# Reshaping a nanobody against a Cryobacterium oxidoreductase

The target is an NAD(P)-dependent oxidoreductase from an unclassified Cryobacterium, possibly just one domain of it.

Target sequence: MNVGVIAAGRIGRAVLRRLAPFDVHLHYTDKNRLSPEIERELGLTVHPDAASLVRAVDVVSIHAPLHPQTHHLFDDALISSMKRGSYIVNTARAEITDRDAIVRALKSAQIAGYAGDVWYP

Starting binder, a 120-residue nanobody: QVQLVESGGGLVQAGGSLRLSCAASGSTSSIAYRGWYRQAPGKQREVVATSASGYSTYYADSVKGRFTISRDNDKNTVDLQMNNLKPEDTADYYCRATSFYIGYGRDYYWGQGTQVTVSS

Structure prediction before any mutation:
Amino acid sequence: MNVGVIAAGRIGRAVLRRLAPFDVHLHYTDKNRLSPEIERELGLTVHPDAASLVRAVDVVSIHAPLHPQTHHLFDDALISSMKRGSYIVNTARAEITDRDAIVRALKSAQIAGYAGDVWYP
Amino acid sequence: QVQLVESGGGLVQAGGSLRLSCAASGSTSSIAYRGWYRQAPGKQREVVATSASGYSTYYADSVKGRFTISRDNDKNTVDLQMNNLKPEDTADYYCRATSFYIGYGRDYYWGQGTQVTVSS
């Protein structure tokens, strides 16, 4: 089972540390690469971008801030490149995902689940 | 910077076919996804089809079986073959390219659009 985080700041690293004792493969992508010591300690696989990460994991957890380049990062195109039956956990702002794209992906079973803030504008 | 130019739009009778083409130029090596979107008058822009380097192809339910997205790497184009056209396919059609930043984040590049009108 492969689990990845998008943004490995304070919260993303905390998620990775809490998952490290389990028998899962840990992945991350961040604009700043973590130290080699942290990568070795947690057994992390680093990815260059979001597209690389989502192709490799069964669960993606989103911790990125909302700004113009992360608005609807998870649209139909990115979601369609995920493994079929994958899960999305969005702990950040709702607008990082395109709500209609998520609904379409759930209906088609491209993703098996989405967990996030249900309060959309 | 990426520049996208659509072509192939026009007027066609219902049941007919059109082939749209989108040529990309500029810094195209970083493009991960290419797709087609459409916007009918008074409606929001919607996805029609997307392609990710041959790994994934997405089609909106309304066009499945009628439209086919394809790439030509030599010409640096992405085409949309539209068969069995219906009046509800009438819209401005836009090509979009997606590139990703190191870490996370993305940019969209849009063409100026090509008009498709399907008359009954």

The site combines helical target residues, including Ala51, Ala77 and Leu78, with loops such as Pro68 to Leu73. The binder meets it mainly through CDR3, with help from CDR1 and CDR2. Numbering runs sequentially along each chain, without an antibody scheme.

Every structure and outcome here is a computed prediction, untested by experiment. Each variant is built on the running best, initially the starting binder, and compared with it.

## 1. p.Arg96Lys + p.Tyr101Leu + p.Gly103Thr

In the binder's CDR3, Arg96 forms a salt bridge with target Asp75, Tyr101 packs against and hydrogen-bonds to target Gln69, and Gly103's backbone hydrogen-bonds to target Thr29 and Pro48.

This variant is predicted to bind far less tightly than the running best. It has no reliable pose. Branched threonine might disturb glycine's close backbone approach, but the mutations cannot be separated.

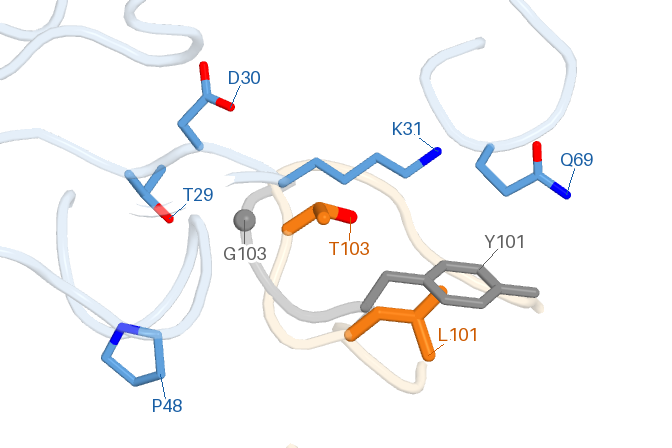
The p.Gly103Thr and p.Tyr101Leu mutations near target Thr29, Pro48 and Gln69, with old side chains gray, new ones orange and target residues blue. Here and below, any dashes link polar atoms that lie close in one sampled model; a bond that most other predictions lack is treated as absent in the text.

## 2. p.Tyr33Trp

Binder Tyr33, in CDR1, rests against target Ala77, Leu78 and Ser81, and hydrogen-bonds to that serine.

Predicted binding is severely impaired, and no convincing complex emerges. Tryptophan is bulkier and lacks the hydroxyl, so it may fit this helical surface poorly.

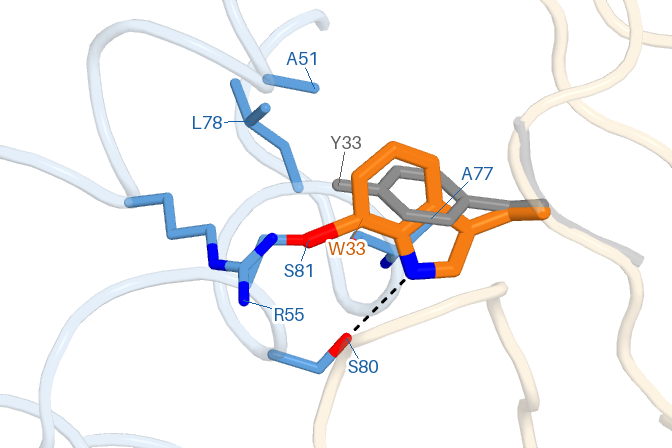
The p.Tyr33Trp mutation beside target Ala77, Leu78 and Ser81.

## 3. p.Phe100Gly

The binder's CDR3 lays Phe100 against target Asp49, Ala51, Leu73 and Leu78.

The prediction is strongly unfavorable, leaving the binder's placement uncertain. Glycine probably uncovers a largely hydrophobic patch while making the loop more flexible.

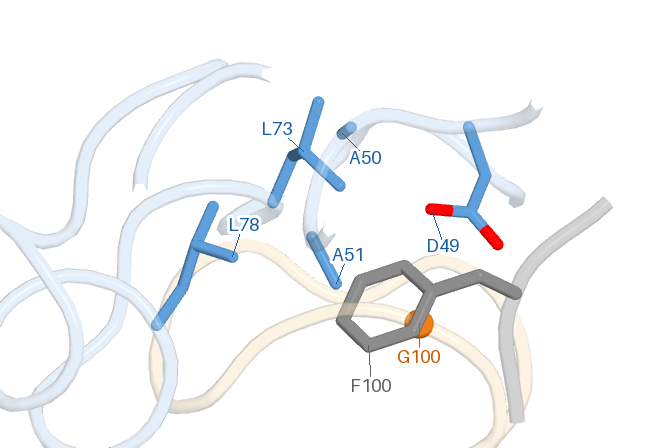
The p.Phe100Gly variant overlaid on the earlier pose, with target Asp49, Ala51, Leu73 and Leu78.

## 4. p.Tyr108Thr

Binder Tyr108, in CDR3, hydrogen-bonds to target Asp75 and the backbone of target His72.

Computed affinity falls sharply, with no dependable pose. Threonine keeps a hydroxyl, but is probably too short to reach these partners.

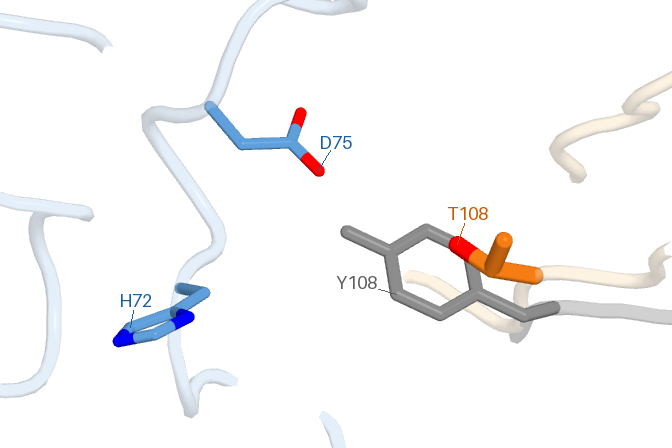
The p.Tyr108Thr mutation near target His72 and Asp75.

## 5. p.Arg106Trp

Binder Arg106, in CDR3, hydrogen-bonds to the target backbone at Pro68 and His71, pairs backbones with Gln69, and packs against Leu73.

The variant is expected to bind much more weakly, and its position is unresolved. Arginine's flexible chain and hydrogen-bond donors suit backbone carbonyls, an arrangement a rigid indole probably cannot reproduce.

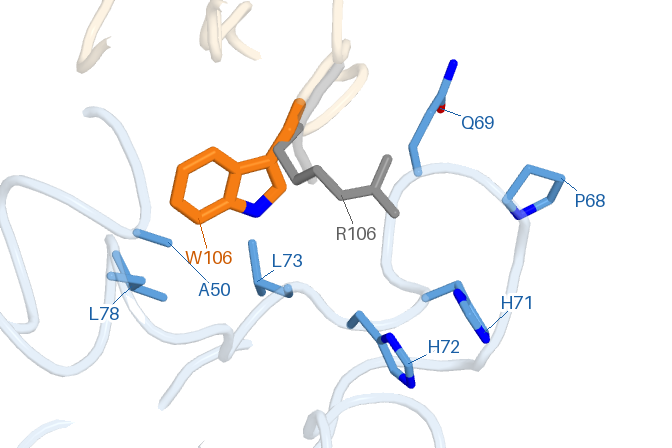
The p.Arg106Trp variant overlaid on the earlier pose, with target Pro68, Gln69, His71 and Leu73.

## 6. p.Gly105Ala

Binder Gly105, in CDR3, only grazes target Gln69, Thr70 and Leu73.

Modelled binding is badly impaired. Ala105 packs against target Gln69 and binder Asp107 gains a hydrogen bond to it, while binder Phe100 loses target Leu78. These shifts hardly explain so large a drop. The loop may need a backbone shape that favors glycine.

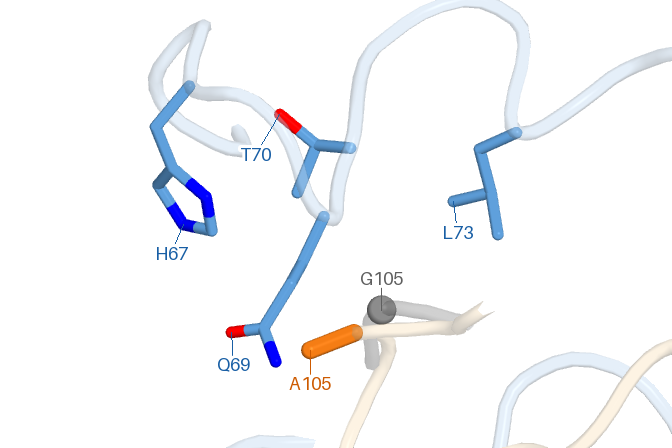
The p.Gly105Ala mutation beside target Gln69, Thr70 and Leu73.

## 7. p.Tyr101Arg + p.Gly103Asp + p.Gly105His

In the binder's CDR3, Tyr101 contacts target Gln69, Gly103 bonds through its backbone to target Thr29 and Pro48, and Gly105 brushes the Gln69 loop.

The combination is predicted to be highly unfavorable and yields no trustworthy pose. Given variant 6, losing Gly105 could be enough, though the other mutations may contribute.

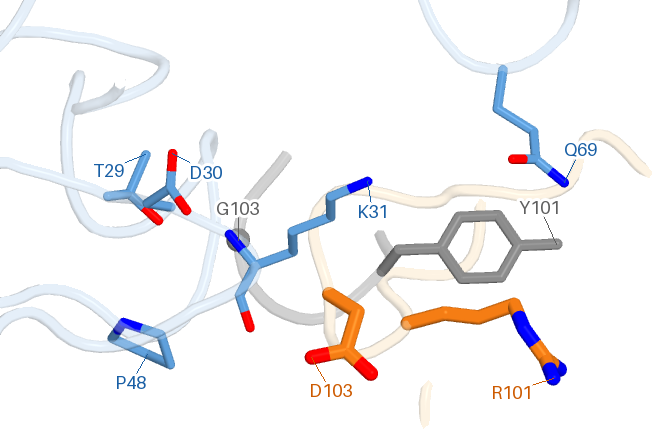
The p.Gly103Asp and p.Tyr101Arg mutations overlaid on the earlier pose, with target Thr29, Pro48 and Gln69.

## 8. p.Tyr58Phe

Binder Tyr58, in CDR2, packs against target Asp76 and hydrogen-bonds to target Arg104.

Predicted affinity increases, making this the running best. Phe58 keeps the Asp76 packing and gives up the hydrogen bond. The contacts don't explain the gain, although an interfacial hydroxyl may not repay the cost of shedding its water.

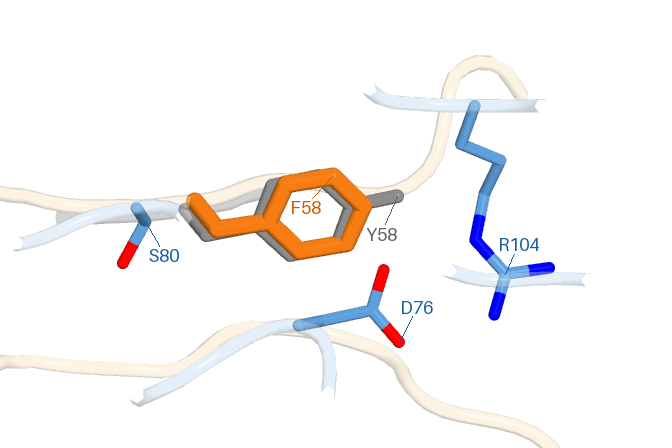
The p.Tyr58Phe mutation near target Asp76 and Arg104.

## 9. p.Tyr33His + p.Phe58Tyr + p.Tyr108Asp

Binder Tyr33 sits on target Ala77, Leu78 and Ser81. Binder Phe58 rests on target Asp76, and binder Tyr108 bonds to target His72 and Asp75.

This variant is modelled as binding far less tightly. His33 keeps Ala77 and bonds to its backbone and to target Ser80, but loses Leu78 and Ser81. Tyr58 shifts to Ser80, and binder Thr50 loses Ala77. Asp108 puts negative charge beside Asp75, a plausible liability even though binder Arg106 now forms a salt bridge there. No single mutation can be blamed.

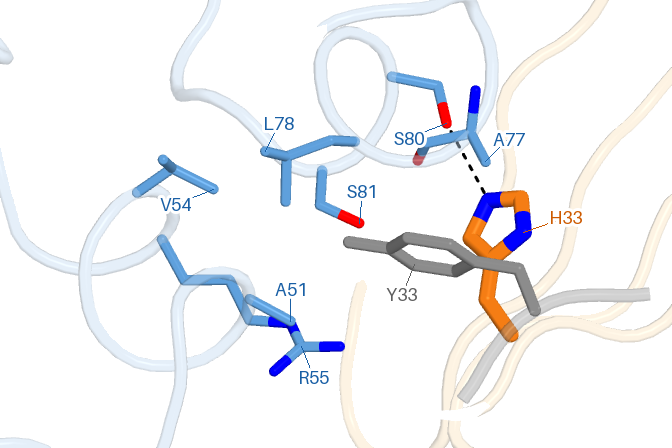
The p.Tyr33His mutation among target Ala77, Leu78, Ser80 and Ser81.

## 10. p.Gly54Asp

Binder Gly54, in CDR2, has no lasting contact with the target.

Predicted binding improves, and p.Gly54Asp joins p.Tyr58Phe in the running best. Asp54 packs against target Arg55, forms a salt bridge with it and hydrogen-bonds to target Ser81. Binder Tyr55 loses its packing on that arginine, while binder Tyr33 and Ser56 gain target Ala51 and Ser80, respectively. Charge pairing is the likeliest benefit.

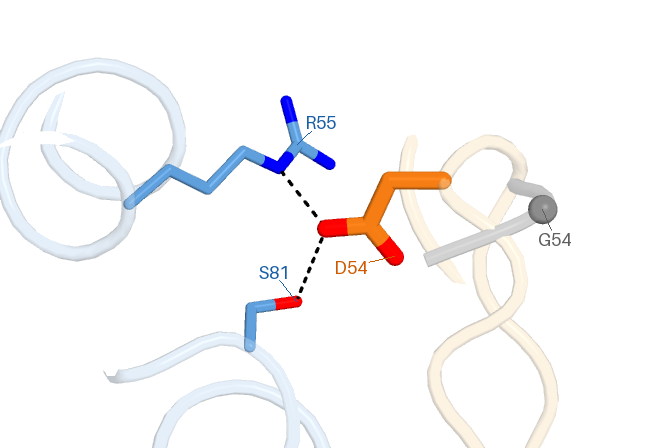
The p.Gly54Asp mutation beside target Arg55 and Ser81.

## 11. p.Tyr101Leu

Binder Tyr101 packs against target Gln69 and hydrogen-bonds to it.

The mutation has essentially no predicted effect and is not kept. Leu101 preserves the packing, and binder Asp107 picks up a hydrogen bond to Gln69, perhaps compensating for tyrosine's. This tolerance suggests that the other mutations caused variant 1's drop.

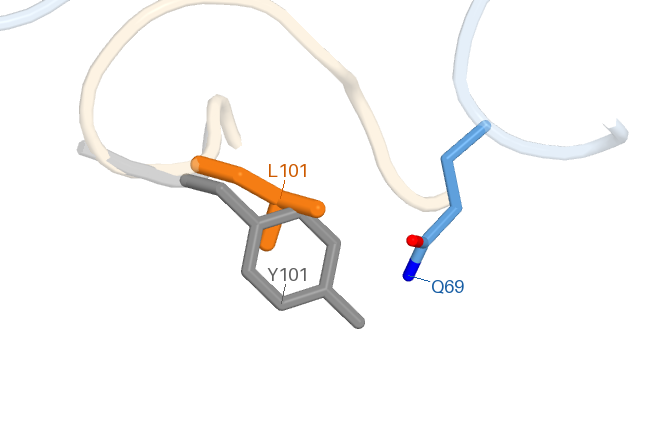
The p.Tyr101Leu mutation next to target Gln69.

## 12. p.Tyr101Trp

The same binder tyrosine, with its packing and hydrogen bond to target Gln69, now becomes tryptophan.

Computed affinity is maintained, and the running best stands. Trp101 packs against Gln69, as does binder Arg106. Tyrosine's hydrogen bond again looks dispensable, and the position seems to accept different bulky side chains.

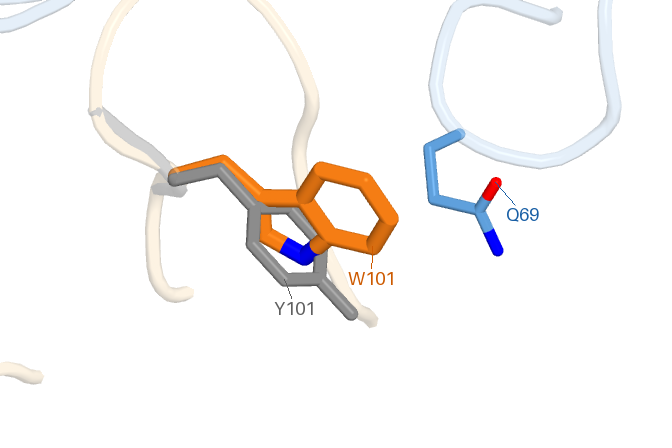
The p.Tyr101Trp mutation next to target Gln69.

## 13. p.Tyr33Phe + p.Gly103Ala + p.Arg106Gln

Binder Tyr33 hydrogen-bonds to target Ser81 amid its helical packing. Binder Gly103 bonds to target Thr29, Pro48 and Ala50, while binder Arg106 holds the Pro68 to Leu73 loop.

The variant is predicted to bind far more weakly, with no credible pose. The missing hydroxyl, the added methyl or the shorter, neutral glutamine could each be responsible.

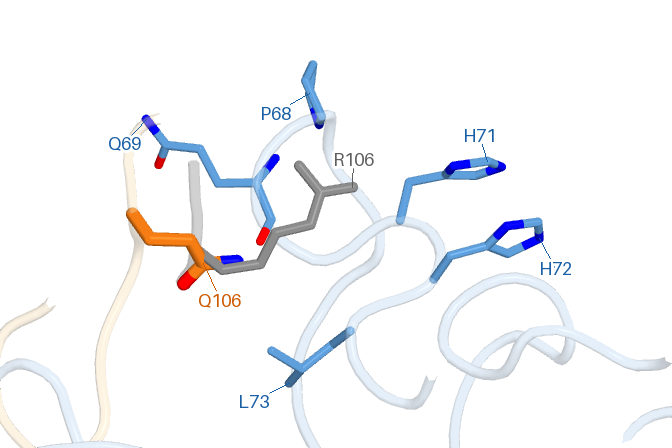
The p.Arg106Gln mutation overlaid on the earlier pose, with target Pro68, Gln69, His71 and Leu73.

## 14. p.Ala32Asp + p.Phe100Met + p.Tyr101Leu

Binder Ala32, in CDR1, makes no consistent contact. Binder Phe100 covers target Asp49, Ala50, Ala51, Leu73 and Leu78, and binder Tyr101 contacts target Gln69.

Modelled binding is improved, and all three mutations enter the running best. Asp32 forms a salt bridge with target Arg55. Met100 retains only Asp49 and Ala51, while Leu101 packs against Gln69 and binder Asp107 bonds to it. Since p.Tyr101Leu alone was neutral, the gain plausibly involves Asp32 or Met100, but neither is tested alone.

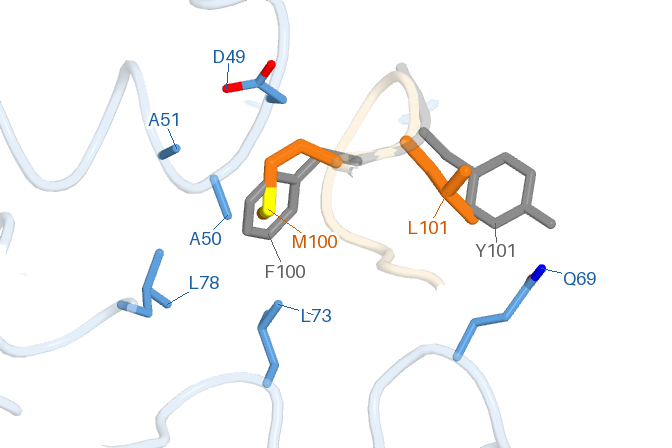
The p.Phe100Met and p.Tyr101Leu mutations near target Asp49, Ala51 and Gln69.

## 15. p.Tyr33Ser + p.Thr50Leu + p.Tyr104Glu

Binder Tyr33 covers target Ala51, Ala77, Leu78 and Ser81, and Thr50 in CDR2 also touches Ala77. Binder Tyr104, in CDR3, nestles among target Ile6, Ala7, Asp30, Lys31, Ala64, Pro65 and Thr70.

The predicted effect is very unfavorable, with no settled pose. Glutamate likely suits this partly hydrophobic pocket poorly, especially beside Asp30, but the shrunken Ser33 or larger Leu50 may also matter.

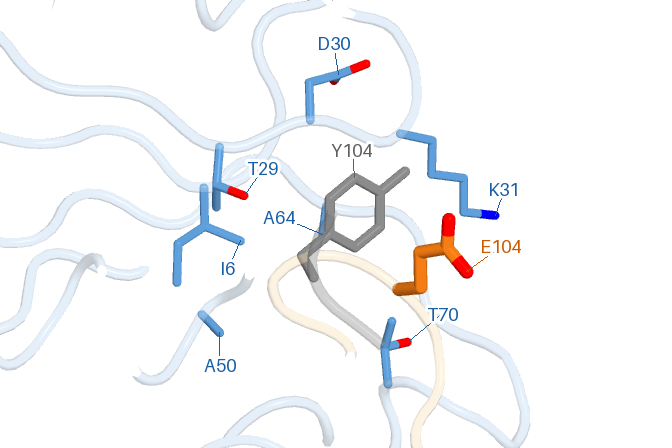
The p.Tyr104Glu mutation overlaid on the earlier pose, with target Ile6, Asp30, Lys31, Ala64 and Thr70.

## The final design and what the target wants

The overall best is variant 14, carrying p.Ala32Asp + p.Gly54Asp + p.Tyr58Phe + p.Phe100Met + p.Tyr101Leu. It is predicted to bind far better than the starting nanobody, with a confidently modelled interface.

Final sequence: QVQLVESGGGLVQAGGSLRLSCAASGSTSSIDYRGWYRQAPGKQREVVATSASDYSTFYADSVKGRFTISRDNDKNTVDLQMNNLKPEDTADYYCRATSMLIGYGRDYYWGQGTQVTVSS

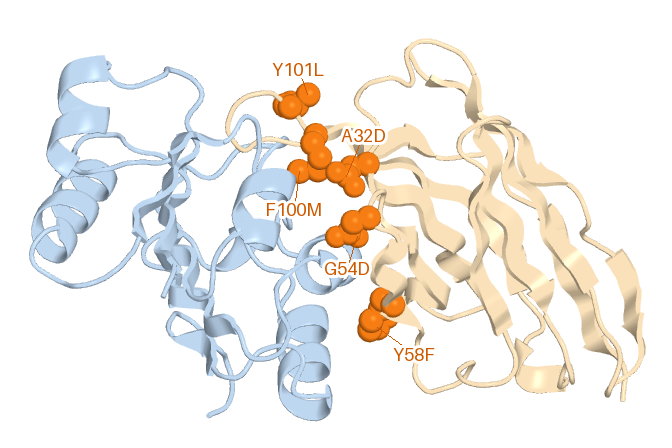
The whole final complex, with the target pale blue, the binder pale orange and side chains that differ from the start as orange spheres.

The predictions favor keeping binder Tyr33 on the helical patch around target Ala77, Arg106 against the Pro68 to His71 backbone, Tyr108 reaching His72 and Asp75, and glycine at binder position 105. Binder Arg96, Gly103 and Tyr104 also look important from their contacts, though they were changed only in combinations.

They also favor negative charge facing target Arg55, most clearly at binder position 54 and possibly at 32, and phenylalanine over tyrosine at 58. Binder position 100 appears to need a substantial hydrophobic side chain, while 101 accepts tyrosine, leucine or tryptophan.

The predictions argue against enlarging Tyr33, shortening Tyr108, stripping the side chain from position 100 or adding bulk at CDR3's glycines. More tentatively, they discourage acidic residues beside target Asp75 or in the pocket that holds binder Tyr104.